# Designing a minibinder for a RelE/ParE family toxin

How does a small protein grip a surface that mixes positive charge with patches of hydrocarbon? Lysines and arginines invite acidic partners, but exposed salt bridges compete with water. Nonpolar side chains can shed that water, provided their shapes fit. This site, on a type II toxin-antitoxin system RelE/ParE family toxin from Comamonadaceae, presents both kinds of chemistry across helices, strands and a loop.

Target sequence: MTGPRKVVILQSAKSDYRRIKNDVTQKFGAETWLEINQEWKVKLNKLAVNPELGSNISELDGTGWTGFKRYQHKNAYVVYLSTDALLTVYMFIPSMRDFRRHLMDRLLAA

Starting binder, 65 residues: QEIEKISGDDYVADFVNGYIIVLRWDPDDDDGDPYFVSAPTSEVPGFDSMTDAEKKALVERLLAQ

Structure prediction before any mutation:
């Protein structure tokens, strides 16, 4: 590994993140969101250096959607792919007991 | 305690594996891409002795590039 990967955030993930921002701000206030927003940037920076910090997504086994990992922080999972040069963020999925359903709904809607 | 988190309005800098890593991203800007820059700490004289204020100034200079 020769250096940190560039973080790329896809439009679908930007939309997910904005929904999470609005929900947290409405329920817990702007100060809480500022803290969570900073923490997510910290986590994305760490994943850009070491994408193995996330976990394989067993729900995608046998689906052709290969190489995806997830990482949970507080209220959401980030779902991403990495190469040697890029950390590409595909979606943020709110922390819910039915991760598989939300992931598959998003993949089918794409 | 991680001294490696420095932040501003829309960015966070981390100090990981000998790198300064800065991610600037405004989530309200749908058309804006995240801005990412990194630099090795080995190229920064006196890095280990910098105060948080000095590290923040360094990070903001990196963002200005």
């Amino acid at each position: 590994m020769t250096g940190p990967r560039k973080v790329v955030i896809l439009q679908s993930a930007k939309s997910d993140y904005r929904r999470i921002k609005n929900d947290v701000t409405q329920k817990f206030g702007a100060e809480t969101w500022l803290e969570i927003n900073q923490e997510w940037k910290v986590k994305l920076n760490k994943l850009a250096v070491n994408p193995e910090l996330g976990s394989n997504i067993s729900e995608l086994d046998g689906t052709g959607w290969t190489g995806f990992k997830r990482y949970q922080h507080k209220n959401a999972y980030v779902v991403y792919l990495s190469t040697d040069a890029l950390l590409t963020v595909y979606m943020f999925i709110p922390s819910m007991r039915d991760f598989r359903r939300h992931l598959m709904d998003r993949l089918l809607a794409a | 305690q991680e001294i490696e988190k420095i932040s501003g309005d829309d960015y966070v800098a981390d100090f990981v594996n000998g790198y300064i890593i800065v991610l600037r991203w405004d989530p309200d800007d749908d058309d804006g891409d995240p801005y990412f820059v990194s630099a090795p700490t080995s190229e920064v004289p006196g890095f280990d002795s910098m105060t948080d204020a000095e590290k923040k100034a360094l990070v903001e200079r990196l963002l200005a590039q």

All structures and outcomes here come from computation, and none has been measured in an experiment. The starting binder has no reliably modelled position on the target. Every replacement is made in the binder, and each variant is compared with the parent sequence, meaning the best design up to that point.

## 1. What do Ser7 to Lys and Ile21 to Val do?

Ser7 lies in a loop and Ile21 in the second strand. Without a dependable starting complex, neither has contacts to describe.

Prediction: The pair is expected to enhance affinity and becomes the parent sequence. Lys7 rests against target Gln38, while Val21 meets target Pro4 and Asn45. A long lysine may supply reach and a compact valine a closer fit, but their contributions cannot be separated.

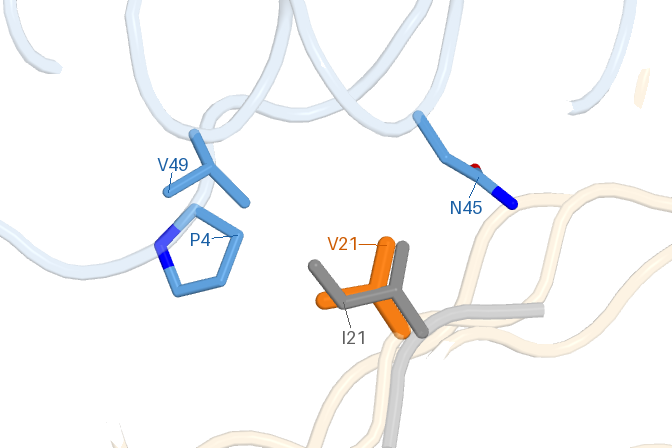
Ile21 to Val near target Pro4, Asn45 and Val49, with the old side chain gray, the new one orange and target residues blue. These views use one predicted model apiece and draw its polar contacts as dashes; the text counts only contacts that most of the models share.

## 2. How do Asp30 to Glu and Gly32 to Ala fare?

Both are loop residues. Asp30 forms a salt bridge with target Arg18, and Gly32 makes a backbone hydrogen bond to target Lys14.

Prediction: This variant ranks better, so both replacements stay. The two interactions persist, and binder Pro34 gains contact with target Val8. Glutamate's extra reach or alanine's lower flexibility may help the loop settle.

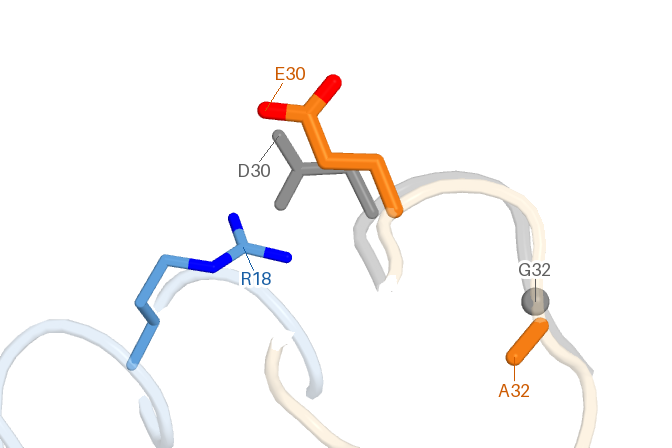
Asp30 to Glu and Gly32 to Ala, shown with target Arg18.

## 3. What happens with Pro27 to Val?

In the same loop, Pro27 lies against target Tyr17 and makes a backbone hydrogen bond to target Arg18.

Prediction: The replacement is predicted to be beneficial and is carried forward. Valine keeps both contacts, while binder Asp28 stops packing against target Lys21. The contacts offer no clear explanation, although removing proline's ring could let the backbone relax.

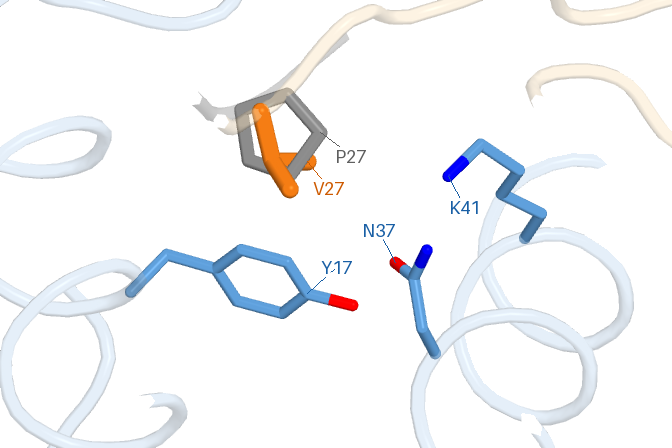
Pro27 to Val among target Tyr17, Asn37 and Lys41.

## 4. What follows from Glu2 to Lys and Pro34 to Met?

Glu2, in a loop, has no lasting contact with the target. Pro34 sits on the target strand at Val8 and Ile9.

Prediction: The variant ranks far worse and is dropped. Lys2 remains unengaged, and Met34 meets target Val7 and Ile9. Binder Asp14 gains a hydrogen bond to target Asn45, but binder Leu23, Glu30 and Phe36 lose their respective contacts with target Val7, Arg18 and Pro4. The long methionine may displace its neighbors, and the charge reversal may also be costly near a basic surface.

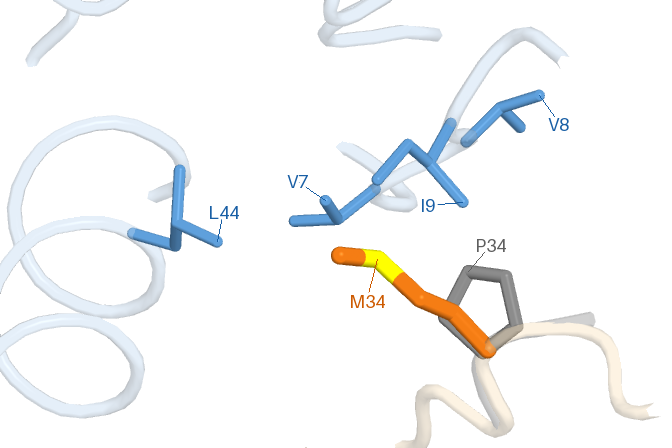
Pro34 to Met beside target Val7, Val8, Ile9 and Leu44.

## 5. What is the effect of Lys7 to Trp and Glu30 to Asp?

Lys7 both packs against and hydrogen bonds to target Gln38. Glu30 lies along target Arg18 and forms a salt bridge with it.

Prediction: By the model, this variant is less likely to bind, and the parent sequence stands. Trp7 keeps the packing without the hydrogen bond, while Asp30 keeps the salt bridge without the packing. Either loss could contribute.

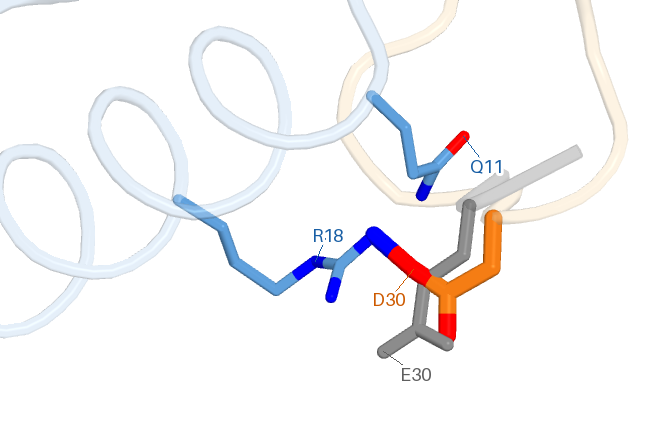
Glu30 to Asp with target Gln11 and Arg18.

## 6. How does the model judge Val16 to Ile and Tyr19 to Trp?

Val16, in the first strand, touches target Val49. Tyr19, in the second, covers target Gly3 and Pro4.

Prediction: These replacements are expected to enhance affinity, and both are kept. Ile16 reaches target Asn45 and Lys46 as well as Val49, and Trp19 covers the same residues as tyrosine did. Binder Asp14 now packs against and hydrogen bonds to target Asn45, though binder Asn17 loses touch with target Val49. The larger side chains plausibly bury more surface.

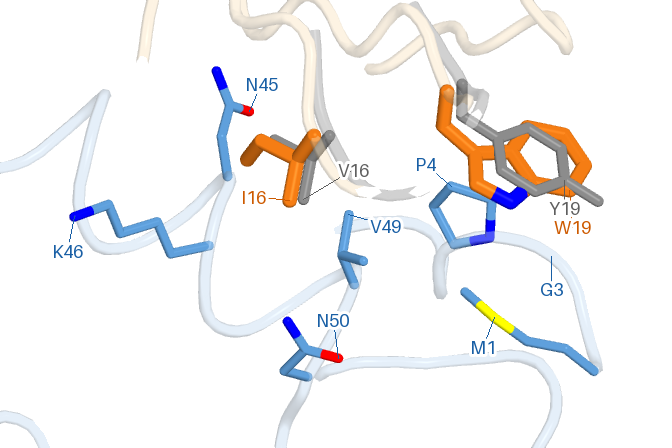
Tyr19 to Trp and Val16 to Ile, with target residues including Gly3, Pro4, Asn45, Lys46 and Val49.

## 7. What do Trp25 to Val and Asp31 to Gln change?

Trp25, in a loop, contacts target Ile9, Lys14 and Tyr17 and makes a backbone hydrogen bond to target Lys41. Asp31 only grazes target Lys14.

Prediction: The pair is predicted to be strongly deleterious and is discarded. Val25 touches only target Lys41, and Gln31 finds no stable partner. Binder Asp29 gains a backbone hydrogen bond to target Lys14, but binder Asp33 loses its salt bridge there. Contacts from binder Val12 to target Val42 and binder Phe36 to target Arg5 also disappear. Valine is probably too small to stand in for the indole ring, though the lost charge may matter too.

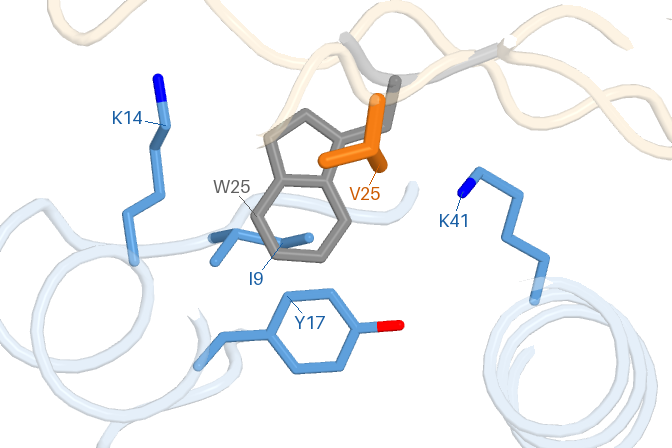
Trp25 to Val amid target Ile9, Lys14, Tyr17 and Lys41.

## 8. Where do Asp31 to Leu and Phe36 to Tyr lead?

Asp31 sits at the fringe of target Lys14. Phe36, in the third strand, nestles against target Pro4, Arg5, Lys6, Val7 and Ala48.

Prediction: The variant is much less likely to bind, by the model, and is not retained. No reliable complex emerges, so there are no new contacts to inspect. Tyrosine's hydroxyl may be hard to accommodate in a snug site, or removing the acid may unsettle the loop.

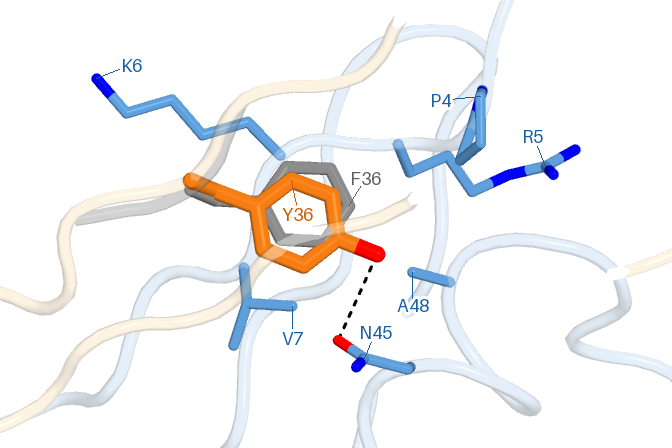
Phe36 to Tyr, with target Pro4 through Val7, Asn45 and Ala48.

## 9. What does Lys5 to Glu do?

Loop residue Lys5 leans on target Val42.

Prediction: The replacement is predicted to be neutral, leaving the parent sequence unchanged. Glu5 makes the same contact, which suggests that the hydrocarbon portion of the side chain matters more here than its charge.

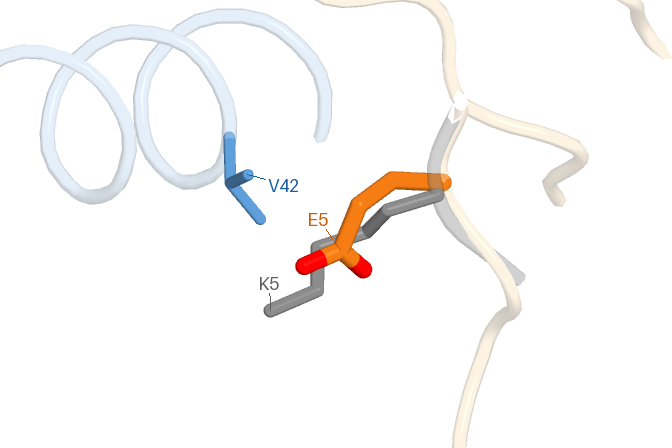
Lys5 to Glu next to target Val42.

## 10. How do Trp25 to Asp and Phe36 to Glu fare?

Trp25 spans target Ile9, Lys14 and Tyr17, with its backbone bonded to target Lys41. Phe36 covers target Pro4 through Val7, plus Ala48.

Prediction: A large reduction in affinity is expected, and the variant is set aside. The model cannot place it with confidence. Despite the nearby positive charges, small acids probably cannot replace the nonpolar surface of two aromatic rings, and they are costly to bury.

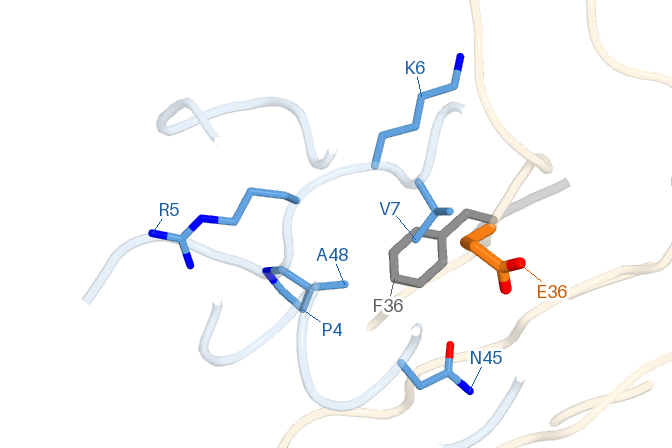
Phe36 to Glu, overlaid on the earlier design's pose, with target Pro4 through Val7, Asn45 and Ala48.

## 11. What comes of Lys5 to Glu with Pro34 to Ala?

Lys5 contacts target Val42, and Pro34 at this stage rests on target Ile9.

Prediction: The combination ranks better and becomes the parent sequence. Both contacts survive, while binder Lys7 loses its hydrogen bond to target Gln38. Since Glu5 alone is neutral in the same background, Ala34 is the likely contributor, alone or together with Glu5. The contacts do not show why, but a small residue with a freer backbone may sit more easily here.

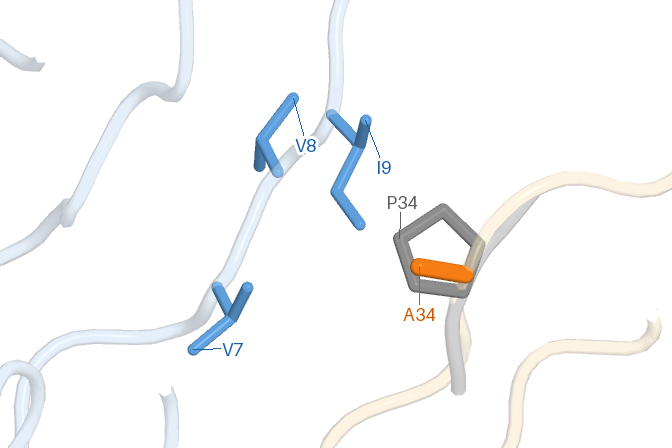
Pro34 to Ala beside target Val7, Val8 and Ile9.

## 12. What happens with Glu4 to Asp and Asp10 to Asn?

Both lie in loops. Glu4 has no consistent target partner, and Asp10 just brushes target Lys41.

Prediction: Affinity is expected to stay about the same, and neither replacement is adopted. Asp4 remains free and Asn10 makes the same marginal contact, as might be expected of conservative changes at the periphery.

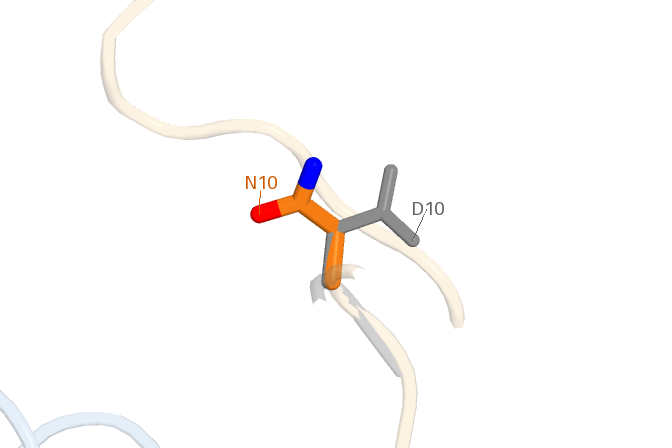
Asp10 to Asn, with no target residue near enough to draw.

## 13. What is the effect of Trp25 to Val and Phe36 to Trp?

Trp25 engages target Ile9, Lys14, Tyr17 and Lys41. Phe36 fits between the target's Pro4 to Val7 stretch and Ala48.

Prediction: This variant ranks far worse, so the parent sequence remains. Val25 again touches only target Lys41, and Trp36 misses target Ala48. Binder Glu30 gains a backbone hydrogen bond to target Gln11, but the salt bridge from binder Asp33 to target Lys14 breaks again. The repeated pattern implicates the loss of Trp25 and leaves the effect of Trp36 uncertain.

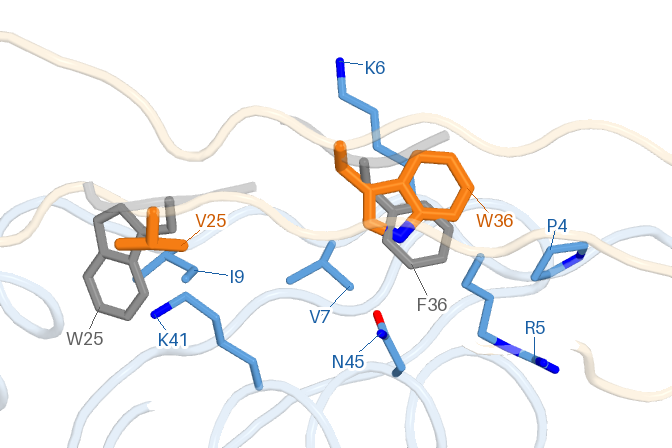
Phe36 to Trp and Trp25 to Val, with target Pro4 through Val7, Ile9, Lys41 and Asn45.

## 14. What do Lys7 to Ile and Asp14 to Gln change?

Lys7 lies against target Gln38. Asp14, in the first strand, touches and hydrogen bonds to target Asn45.

Prediction: The pair is predicted to be neutral and is not carried forward. Ile7 still meets target Gln38. Gln14 preserves the hydrogen bond and packs against target Val42, which binder Glu5 no longer touches. These exchanges may simply balance.

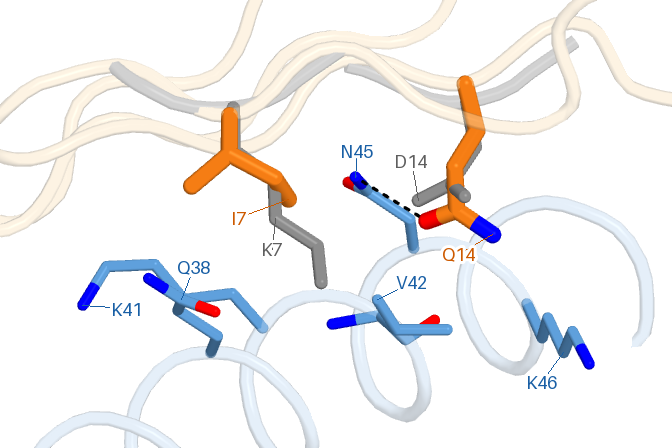
Asp14 to Gln and Lys7 to Ile along target Gln38, Lys41, Val42, Asn45 and Lys46.

## 15. How does the model judge Val22 to Ile?

Val22, in the second strand, has only glancing contact with target Asn45.

Prediction: The ranking is essentially unchanged, and valine stays. Ile22 is no more engaged, so its extra carbon probably adds little to the interface.

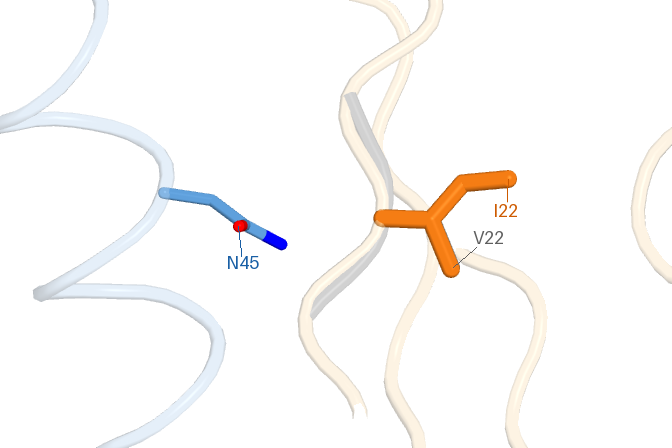
Val22 to Ile near target Asn45.

## 16. What follows from Asp29 to Phe?

Asp29 belongs to an acidic loop and holds no persistent contact with the target.

Prediction: The replacement is expected to reduce affinity and is left behind. Phe29 finds no partner either, and binder Phe36 loses contact with target Arg5. The cause is not evident from the contacts, but the acid may support the loop's shape or its attraction to the basic surface.

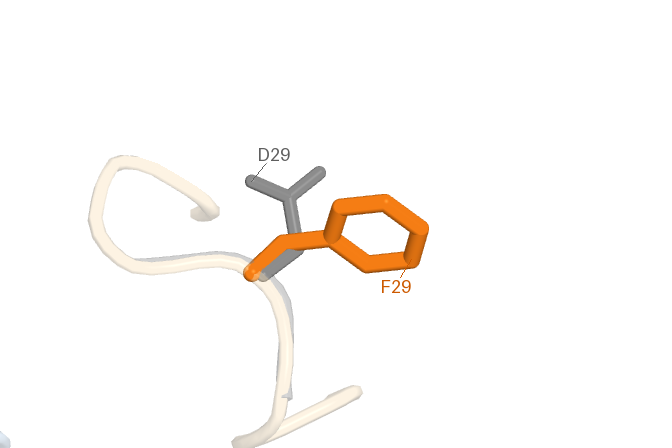
Asp29 to Phe, with no target residue within drawing range.

## 17. What do Ile16 to Tyr and Glu30 to Ile do?

Ile16 fits against target Asn45, Lys46 and Val49. Glu30 by now only skims target Gln11, Lys14 and Arg18.

Prediction: The variant is predicted to be strongly deleterious and is dropped. Tyr16 retains only target Val49, binder Asp14 stops packing against target Asn45, and Ile30 grazes target Lys14 and Arg18. A long, flat ring may fit this helix poorly, and the loop also gives up a negative charge.

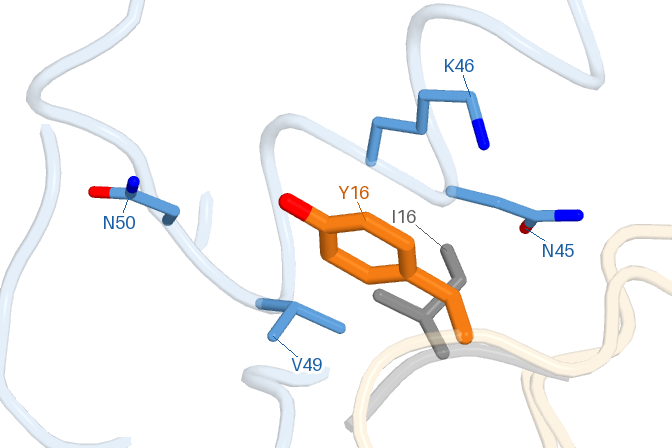
Ile16 to Tyr with target Asn45, Lys46, Val49 and Asn50.

## What this target wants from a binder

The best design is variant 11, which ranks far better than the start and has a confidently predicted interface. It carries Glu5, Lys7, Ile16, Trp19, Val21, Val27, Glu30, Ala32 and Ala34.

Final binder: QEIEEIKGDDYVADFINGWIVVLRWDVDDEDADAYFVSAPTSEVPGFDSMTDAEKKALVERLLAQ

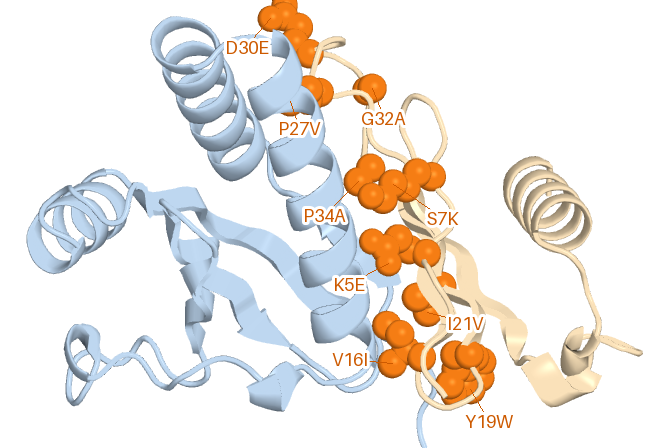
The final complex, with the target pale blue, the binder pale orange and side chains that differ from the start shown as orange spheres.

The predictions favor two aromatic anchors on the binder: Trp25 against target Ile9, Lys14 and Tyr17, and Phe36 between target Pro4 to Val7 and Ala48. Every variant altering either ranks far worse, although each includes two replacements.

Around them, the favored design uses medium aliphatic side chains. Binder Val12, Ile16, Val21 and Leu23 line the target helix from Gln38 to Val49, and binder Val27 meets target Tyr17. Binder Trp19 covers target Gly3 and Pro4, while a small alanine suits binder position 34 beside target Ile9.

Polar groups complete the modelled interface. Binder Asp14 hydrogen bonds to target Asn45, and binder Asp28 and Asp33 pair with target Lys21 and Lys14, respectively. Binder positions 4, 5, 10 and 22 appear to tolerate the replacements tried. The predictions argue against shrinking or charging the anchors, placing long or bulky side chains at binder positions 16 and 34, and trading the acids at binder positions 29 to 31 for hydrophobic residues.